Target, the molybdopterin synthase sulfur carrier subunit from Ovalentaria: MCGSLGVRGAAPDERSVWWFFMTAQVLVLYFAKSAELTGRKEEELPDVPTPISSGDLWRLLLRRHPRLSALQHHVVLAVRQQYVAVGDQVVTLADGDEVAVVPPLSGG

Starting antibody Fv, numbered sequentially along each chain: VH: QVQLVQSGAEVKKPGASVKVSCKAFGYIITKYGTHWVRQAPGQGLEWVGWIKFNTGKTKYAQKFQGRVTMTRDTSISTAYMELSRLRSDDTAVYYCARPGPQSNTPGIAVWGQGTMVTVSS VL: DIQMTQSPSSVSASVGDRVTIACRASQDILSYLNWYQQRPGKAPQLLIYAASYLPSGVPSRFSGSGSGTDFTLTINSLQPEDFATYYCQQYFTGPLTFGGGTKLEIK

Here is the predicted structure of the unmutated complex.
Amino acid sequence: MCGSLGVRGAAPDERSVWWFFMTAQVLVLYFAKSAELTGRKEEELPDVPTPISSGDLWRLLLRRHPRLSALQHHVVLAVRQQYVAVGDQVVTLADGDEVAVVPPLSGG
Amino acid sequence: QVQLVQSGAEVKKPGASVKVSCKAFGYIITKYGTHWVRQAPGQGLEWVGWIKFNTGKTKYAQKFQGRVTMTRDTSISTAYMELSRLRSDDTAVYYCARPGPQSNTPGIAVWGQGTMVTVSS
Amino acid sequence: DIQMTQSPSSVSASVGDRVTIACRASQDILSYLNWYQQRPGKAPQLLIYAASYLPSGVPSRFSGSGSGTDFTLTINSLQPEDFATYYCQQYFTGPLTFGGGTKLEIK
């Protein structure tokens, strides 16, 4: 979705503006196994690139917490309380946004 | 559409401070950070830091920690960078830059005209 | 901090040549890299974002490639107006950092 196409006119609007955040300060919330693997329930990340694919966001978190790799292929992210599958979906982050790491609950 | 206009050139002595202003004209001031980048004569670009216009939060490159202060005045859409305890190697053109409003250009897309700061004894 | 290393520091080439400029990051930055063009006496202008995407209005003779730590800017069929200094810049994590620049001189 990020690219040189998709211009919607001469005057910018709220959505065209989000192309423009280079980084955002986000609060990451770790649930269940992810809290165990990271040793924390939350973490503030000061400079997350935006826009960013959900896959790249996951890779960024893996870089900070390599043990999260145990959840590879099983985790879902939630951005502003909306689930986002880890993959090619592009999300736009703003300062103060919450990103939750939601692993599968075993048996659940 | 979006234009950044910086304050004029400054000549300072070592040990002094300089405060450069960057006034934004056009769309979208409060939601975007303003970055400061400098360039010594004949040298490359060096990121100084950013200030988030809506919150006032800042981040500075390590080499400027303790000497740089970035502020903003949202009522006049102006960002400021103040550099203290000036040395001769602070002589540079200082640019402000911010994201532009155009949907097709993520990253730093709009640059001010630059402010030459000369530090000489 | 992520250090960005550009090579070569300068290159001389003729109109019509293909020129390749390299940029290496000290850490994996995925694809979060910009290229800027700065003509003499002017402020830098965005040339490439996210390693490989061209903003509207940038000539197609410019292309970017790479991911991870190794990135390349390529100019096909060099034109006289391409005389400039080119900078890479990562935005994967703060502080944002620039490469040292590559000065392109036209023979």
């Amino acid at each position: 979705m990020c690219g040189s196409l998709g211009v919607r006119g001469a005057a910018p609007d709220e959505r065209s503006v989000w192309w423009f955040f280079m980084t955002a300060q986000v609060l990451v919330l770790y649930f269940a196994k992810s809290a165990e693997l990271t040793g924390r329930k939350e973490e503030e990340l000061p400079d997350v690139p935006t826009p960013i694919s959900s896959g790249d966001l996951w890779r960024l978190l893996l870089r900070r917490h390599p043990r999260l790799s145990a959840l590879q292929h099983h985790v879902v992210l939630a951005v502003r309380q909306q689930y986002v599958a880890v993959g090619d979906q592009v999300v736009t982050l703003a300062d103060g946004d919450e990103v939750a790491v939601v692993p599968p609950l075993s048996g659940g | 559409q979006v234009q950044l206009v910086q304050s004029g050139a400054e000549v300072k002595k070592p040990g002094a401070s300089v405060k450069v202003s960057c006034k934004a004209f056009g769309y979208i001031i409060t939601k975007y950070g303003t970055h400061w980048v400098r360039q010594a004569p004949g040298q490359g670009l060096e990121w100084v830091g950013w200030i988030k216009f809506n919150t006032g939060k800042t981040k500075y490159a390590q080499k400027f920690q303790g000497r740089v202060t970035m502020t903003r005045d949202t009522s006049i859409s102006t960002a400021y960078m103040e550099l203290s305890r000036l040395r001769s190697d602070d002589t540079a053109v200082y640019y402000c830059a911010r994201p532009g409003p155009q949907s097709n250009t993520p990253g730093i897309a709009v640059w001010g005209q630059g402010t030459m700061v000369t530090v000489s004894s | 901090d992520i250090q960005m290393t550009q090579s070569p520091s300068s290159v001389s080439a003729s109109v019509g040549d293909r020129v390749t400029i390299a940029c290496r990051a000290s850490q994996d930055i995925l694809s979060y890299l910009n290229w800027y063009q700065q003509r003499p006496g002017k402020a830098p202008q965005l040339l490439i974002y996210a390693a490989s995407y061209l903003p509207s209005g940038v000539p197609s003779r410019f292309s970017g490639s790479g991911s991870g730590t190794d990135f390349t800017l390529t100019i096909n069929s060099l034109q006289p107006e391409d005389f400039a200094t080119y900078y890479c810049q990562q935005y994967f994590t703060g502080p944002l950092t620039f490469g040292g620049g590559t000065k392109l001189e036209i023979k």

All structures and effects on binding here are computed predictions, not measurements.

## Step 1

The VH Ile29→Phe + Lys31→Asn + Ile108→Met variant is predicted to bind far more tightly than the starting design. The pose shifts: VH Asn31 meets target Val17, where the lysine had no steady partner, and VH Met108 rests on target Met22, which the isoleucine only grazed. VH position 29 has no steady contact before or after. VH Pro99 and Pro106 also reach target Met22 and Pro51, respectively. Better nonpolar packing plausibly helps, though no single replacement can be credited. All three carry forward in the new incumbent.

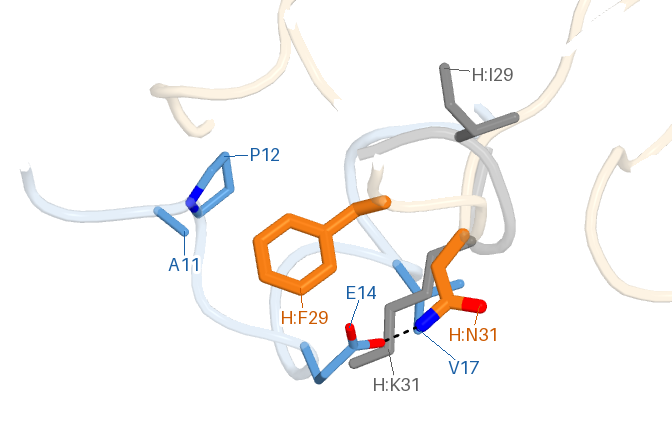
VH Lys31→Asn and Ile29→Phe near target Ala11, Pro12, Glu14 and Val17, with the old binder laid onto the new pose (old side chains gray, new orange, target blue). In every panel, a dashed line is a polar contact in that particular model; a bond that most other predictions lack is treated as absent in the text.

## Step 2

Under VH Gly33→Glu + Lys57→Arg, interaction with the target is expected to be strongly favoured over the incumbent's. VH Glu33 keeps glycine's backbone hydrogen bond to target Phe20, packs against target Phe21 and Met22, and hydrogen-bonds to the target backbone at Met22 and Thr23. A carboxylate suits exposed backbone NH groups. VH Arg57 keeps the hydrogen bond to target Gln25, now also lies against it, and adds a salt bridge to target Asp95. VH Asn31 gains target Trp19. Both replacements join the incumbent.

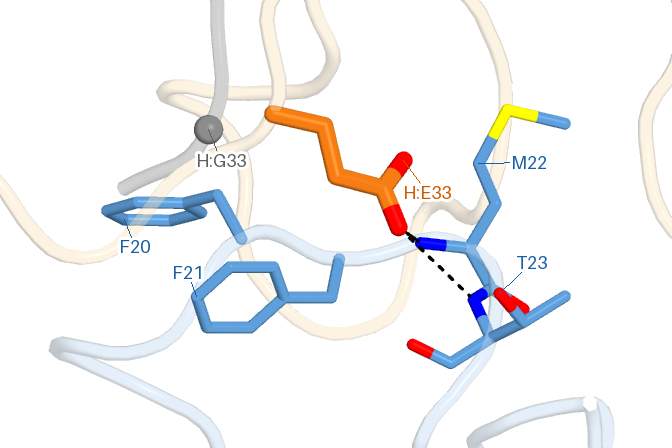
VH Gly33→Glu with target Phe20, Phe21, Met22 and Thr23.

## Step 3

If VH Phe29→Ser + Asn104→Lys + Met108→Lys is built in, the target is predicted to find the antibody a much looser partner. In the incumbent, VH Phe29 now lies against target Trp18 and VH Asn104 hydrogen-bonds to target Thr92. Both contacts vanish in a different pose. VH Met108 by now only grazes target Met22, and the lysine instead brushes target Val17 through Trp19, probably a poor setting for a charge. The incumbent stays.

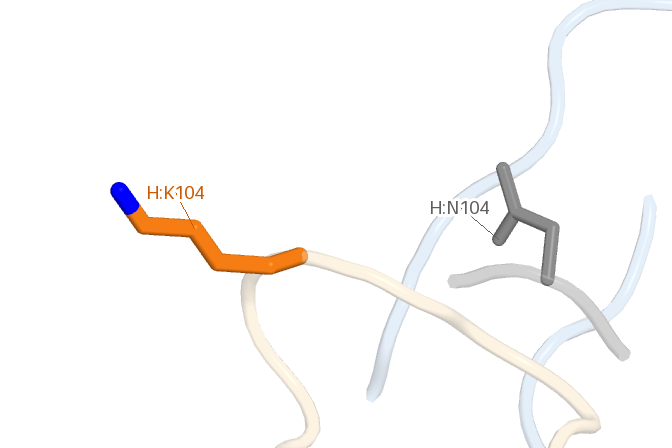
VH Asn104→Lys, with the old binder laid onto the new pose and no target residue close enough to draw.

## Step 4

Predicted binding change for VH Asn31→Lys + Tyr32→Phe + Glu33→Gly: a decrease. VH Lys31 touches target Val17 and Trp19 but lacks asparagine's contacts with target Phe20 and Phe21. VH Phe32 still covers target Phe20. VH Gly33 gives up all of glutamate's hydrogen bonds, a loss that new packing between VH Trp50 and target Phe21 apparently cannot offset. Nothing carries forward.

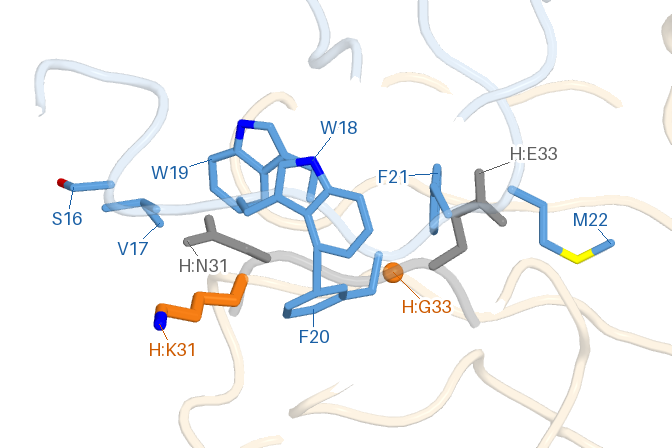
VH Asn31→Lys and Glu33→Gly along target Ser16 through Met22.

## Step 5

For VH Asn31→Tyr + Tyr32→Ile + Gly107→Leu, modelled binding is far weaker than the incumbent's. The pose shifts, VH positions 31 and 32 release target Trp19 through Phe21, and VH Glu33 loses its bonds to the target backbone at Phe20 and Met22. VH Leu107 meets target Met22 more fully than glycine did, but that seems a poor exchange for CDR-H1's hold. The variant is dropped.

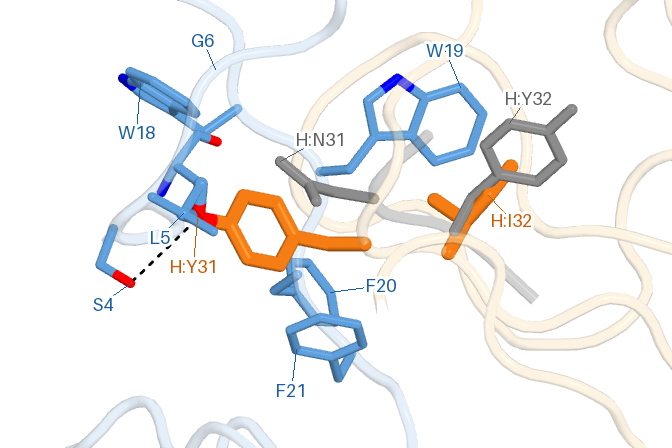
VH Asn31→Tyr and Tyr32→Ile with target Leu5 and Trp18 through Phe21.

## Step 6

After VH Phe29→Ser + Gly100→Pro + Asn104→Glu, the antibody is expected to bind more loosely. VH Pro100, like glycine, only skims target Phe20. As in step 3, VH position 29 loses target Trp18 and VH position 104 loses target Thr92, suggesting that at least one of those contacts matters. The incumbent stands.

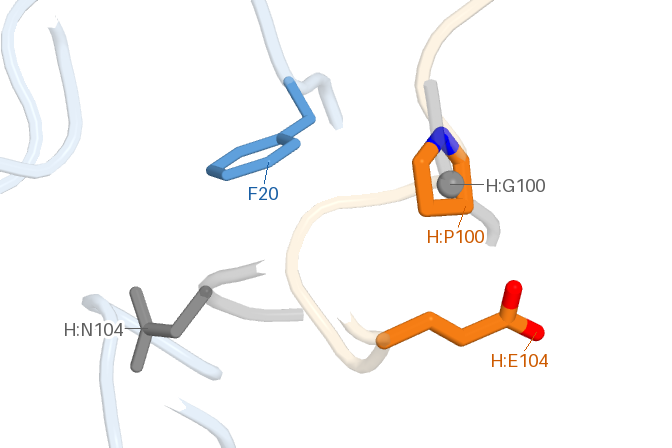
VH Asn104→Glu and Gly100→Pro with target Phe20, the old binder laid onto the new pose.

## Step 7

The VL Tyr32→Arg + Phe92→Leu variant is predicted to bind less tightly than the incumbent. VL Arg32 forms a salt bridge with target Asp56 and bonds to the target Pro51 backbone, but loses tyrosine's packing against target Ile52. VL Leu92 keeps target Leu60, while VH Arg57 loses its salt bridge to target Asp95. The new charge pair apparently does not repay the losses, and neither replacement is kept.

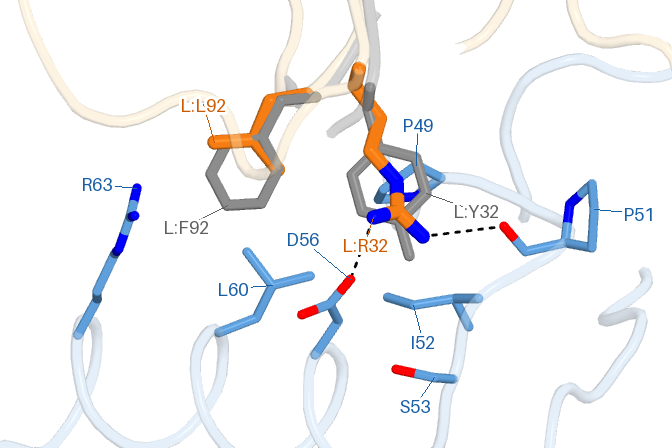
VL Tyr32→Arg and Phe92→Leu with target Pro49, Pro51, Ile52, Asp56 and Leu60.

## Step 8

Under VH Asn31→Tyr + VL Tyr32→Trp, interaction is predicted to be strongly disfavoured. VH Tyr31 retains asparagine's contacts and adds target Trp18. VL Trp32 still covers target Pro49, Ile52 and Asp56 but drops the hydrogen bond to that aspartate. The missing hydroxyl may contribute, though the contacts hardly explain so large a fall. The incumbent stays.

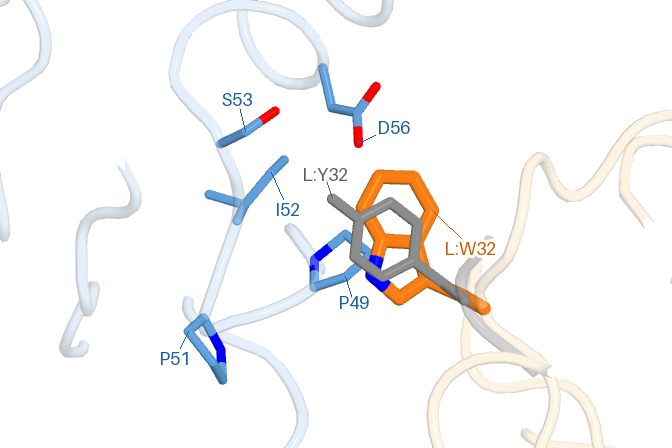
VL Tyr32→Trp with target Pro49, Ile52 and Asp56.

## Step 9

With VH Lys52→Met + VL Leu96→Val built in, the target is expected to find a far looser partner. VH Met52 still touches target Phe21, but without lysine's amine it loses the salt bridge to target Asp95 and the bond to the target Thr23 backbone. The shorter VL Val96 scarcely reaches target Met22. The pose shifts, costing VH Asn31 and Pro99 contacts too. Either replacement could be responsible, and both are dropped.

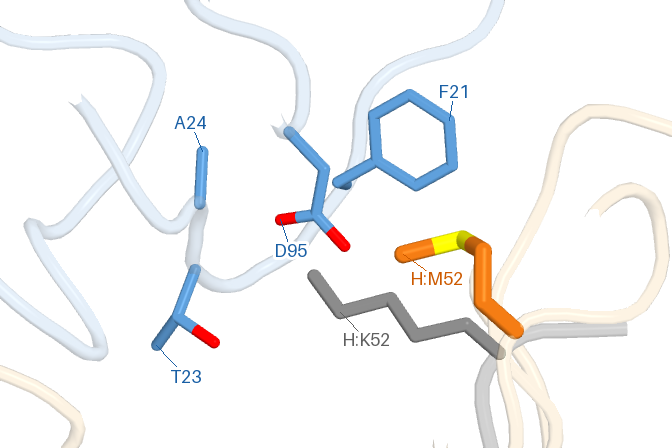
VH Lys52→Met with target Phe21, Thr23, Ala24 and Asp95.

## Step 10

Computed binding change for VH Glu33→Ile + Lys59→Asn + Pro99→Tyr: a large decrease. In a shifted pose, VH Ile33 and Tyr99 each retain only target Met22, losing target Phe20 and Phe21. Isoleucine's side chain cannot supply glutamate's hydrogen bonds. VH Asn59 trades a salt bridge with target Asp47 for a hydrogen bond. New contacts elsewhere seem not to compensate, and the incumbent stands.

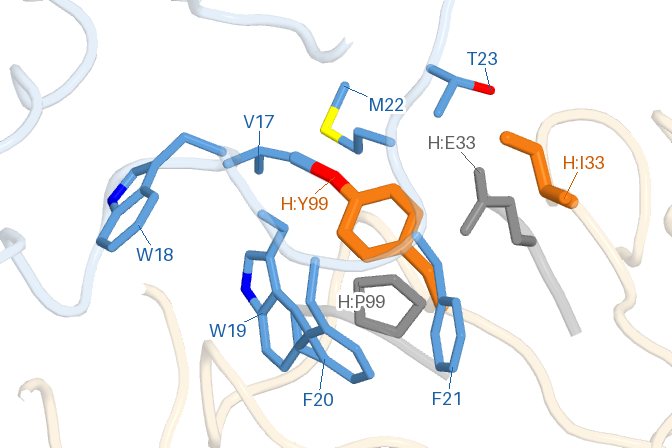
VH Pro99→Tyr and Glu33→Ile along target Val17 through Thr23.

## Step 11

For VH Gln102→Tyr + VL Leu30→Asn, predicted binding is much weaker than the incumbent's. VH position 102 only grazes target Phe20 either way, and VL Asn30 adds a hydrogen bond while staying against target Asp56. These local contacts do not explain the result. The cost may lie in a pose shift that takes VH Asn31 off target Trp19 and breaks its backbone bond to target Phe20. Nothing is kept.

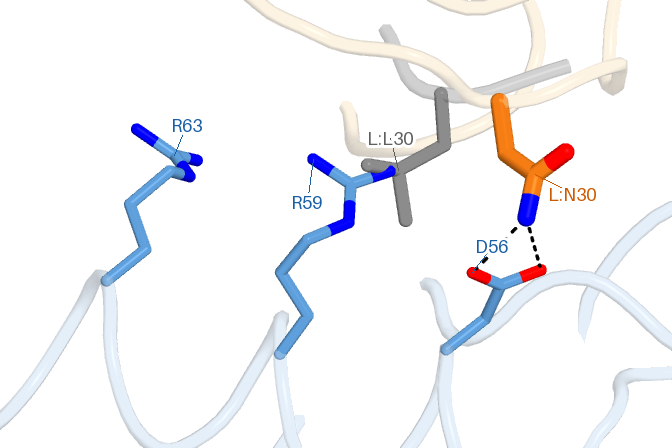
VL Leu30→Asn with target Asp56, Arg59 and Arg63.

## Step 12

After VH Pro99→Ile + Ser103→Asn + Gly107→Ile, the antibody is modelled as binding far more loosely. VH Ile99 holds target Phe20 and Met22 but loses Phe21, while VH Asn103 and Ile107 lose their predecessors' faint contacts. Replacing proline and glycine may also disturb the shape of CDR-H3. The incumbent stays.

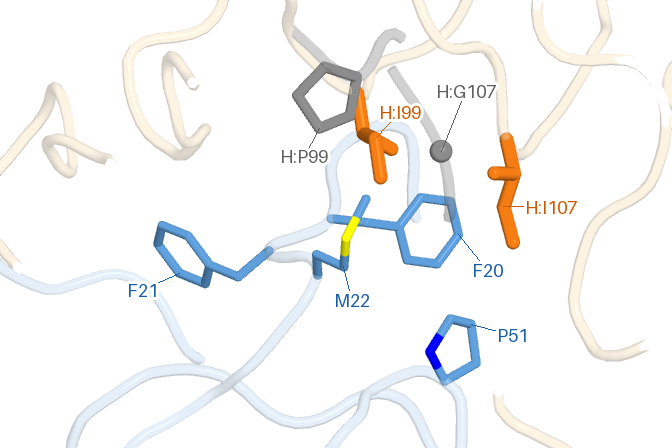
VH Pro99→Ile and Gly107→Ile with target Phe20, Phe21, Met22 and Pro51.

## Step 13

The VH Glu33→Trp + VH Lys59→Tyr + VL Leu30→Asp variant is predicted to bind far less tightly. It cannot be placed reliably on the target, so only the old contacts offer clues. Tryptophan removes the carboxylate that bonds to the target backbone, tyrosine removes the charge facing target Asp47, and aspartate could repel target Asp56. The variant is dropped.

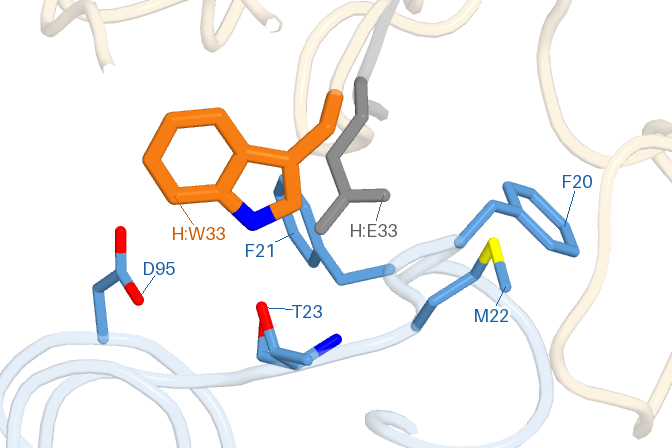
VH Glu33→Trp laid onto the earlier design's pose, with target Phe20 through Thr23 and Asp95.

## Step 14

Under VH Tyr32→Asp + VL Tyr91→Phe + VL Gly94→Ile, interaction is expected to be heavily disfavoured. VL Phe91 preserves packing with target Met22 and Pro49, and VL Ile94 presses against target Asp47, which glycine only brushed. VH Asp32, however, scarcely meets target Phe20, and VH Glu33 loses its backbone bond there. A small charged group probably suits this aromatic patch poorly, although it is not tested alone. Nothing carries forward.

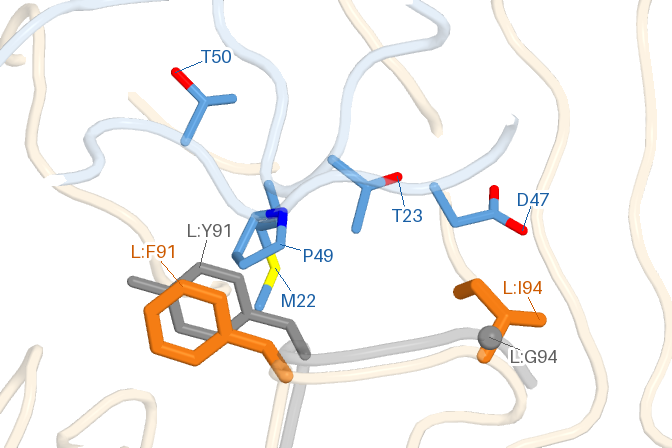
VL Tyr91→Phe and Gly94→Ile with target Met22, Asp47 and Pro49.

## Step 15

If VH Phe29→Leu + Pro99→Ile is introduced, the target is predicted to find a much looser partner. VH Leu29 loses target Trp18, and VH Ile99 keeps target Phe21 and Met22 but loses Phe20. The pose shifts, detaching VH Asn31 from target Trp19 through Phe21. Both replacements are hydrophobic, which suggests that shape matters too. The incumbent stands.

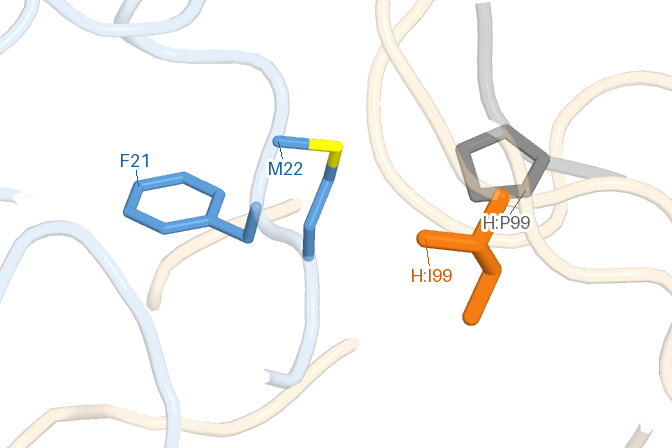
VH Pro99→Ile with target Phe21 and Met22, the old binder laid onto the new pose.

## Final design

The best design comes from step 2 and carries VH Ile29→Phe + Lys31→Asn + Gly33→Glu + Lys57→Arg + Ile108→Met. It is predicted to bind far better than the start, with a confidently modelled interface.

Sequence: VH: QVQLVQSGAEVKKPGASVKVSCKAFGYIFTNYETHWVRQAPGQGLEWVGWIKFNTGRTKYAQKFQGRVTMTRDTSISTAYMELSRLRSDDTAVYYCARPGPQSNTPGMAVWGQGTMVTVSS VL: DIQMTQSPSSVSASVGDRVTIACRASQDILSYLNWYQQRPGKAPQLLIYAASYLPSGVPSRFSGSGSGTDFTLTINSLQPEDFATYYCQQYFTGPLTFGGGTKLEIK

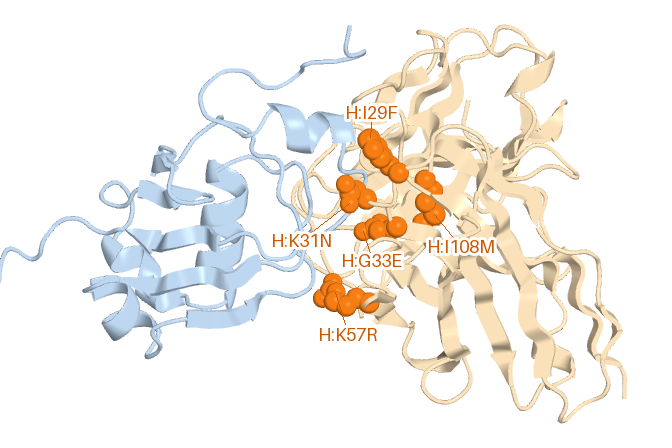
The final complex, with the target pale blue, the binder pale orange and side chains that differ from the start as orange spheres.

## What the target wants

The predictions favour a binder that holds both the side chains and the backbone of target Trp18 through Thr23. Rings at VH Phe29, Tyr32 and Pro99 meet its aromatic residues, while VH His35, VL Tyr91 and VL Leu96 help enclose target Met22. VH Asn31 and the acidic VH Glu33 supply hydrogen bonds to the target backbone.

Around this core, the favoured design matches charges: VH Lys52 and Arg57 to target Asp95, VH Lys59 to target Asp47, and VL Asp28 to target Arg63. VL Tyr32 offers both a ring for target Pro49 and Ile52 and a hydrogen bond to target Asp56.

Because replacements always come in groups, preferences at single positions remain inferences. The predictions disfavour variants that replace VH Phe29, Tyr32, Glu33 or Pro99, swap VL Tyr32, neutralise the paired lysines, or add bulk at VH Asn31 or Gly107. A new local contact appears to be worth little if CDR-H1 slips off the target's aromatic loop.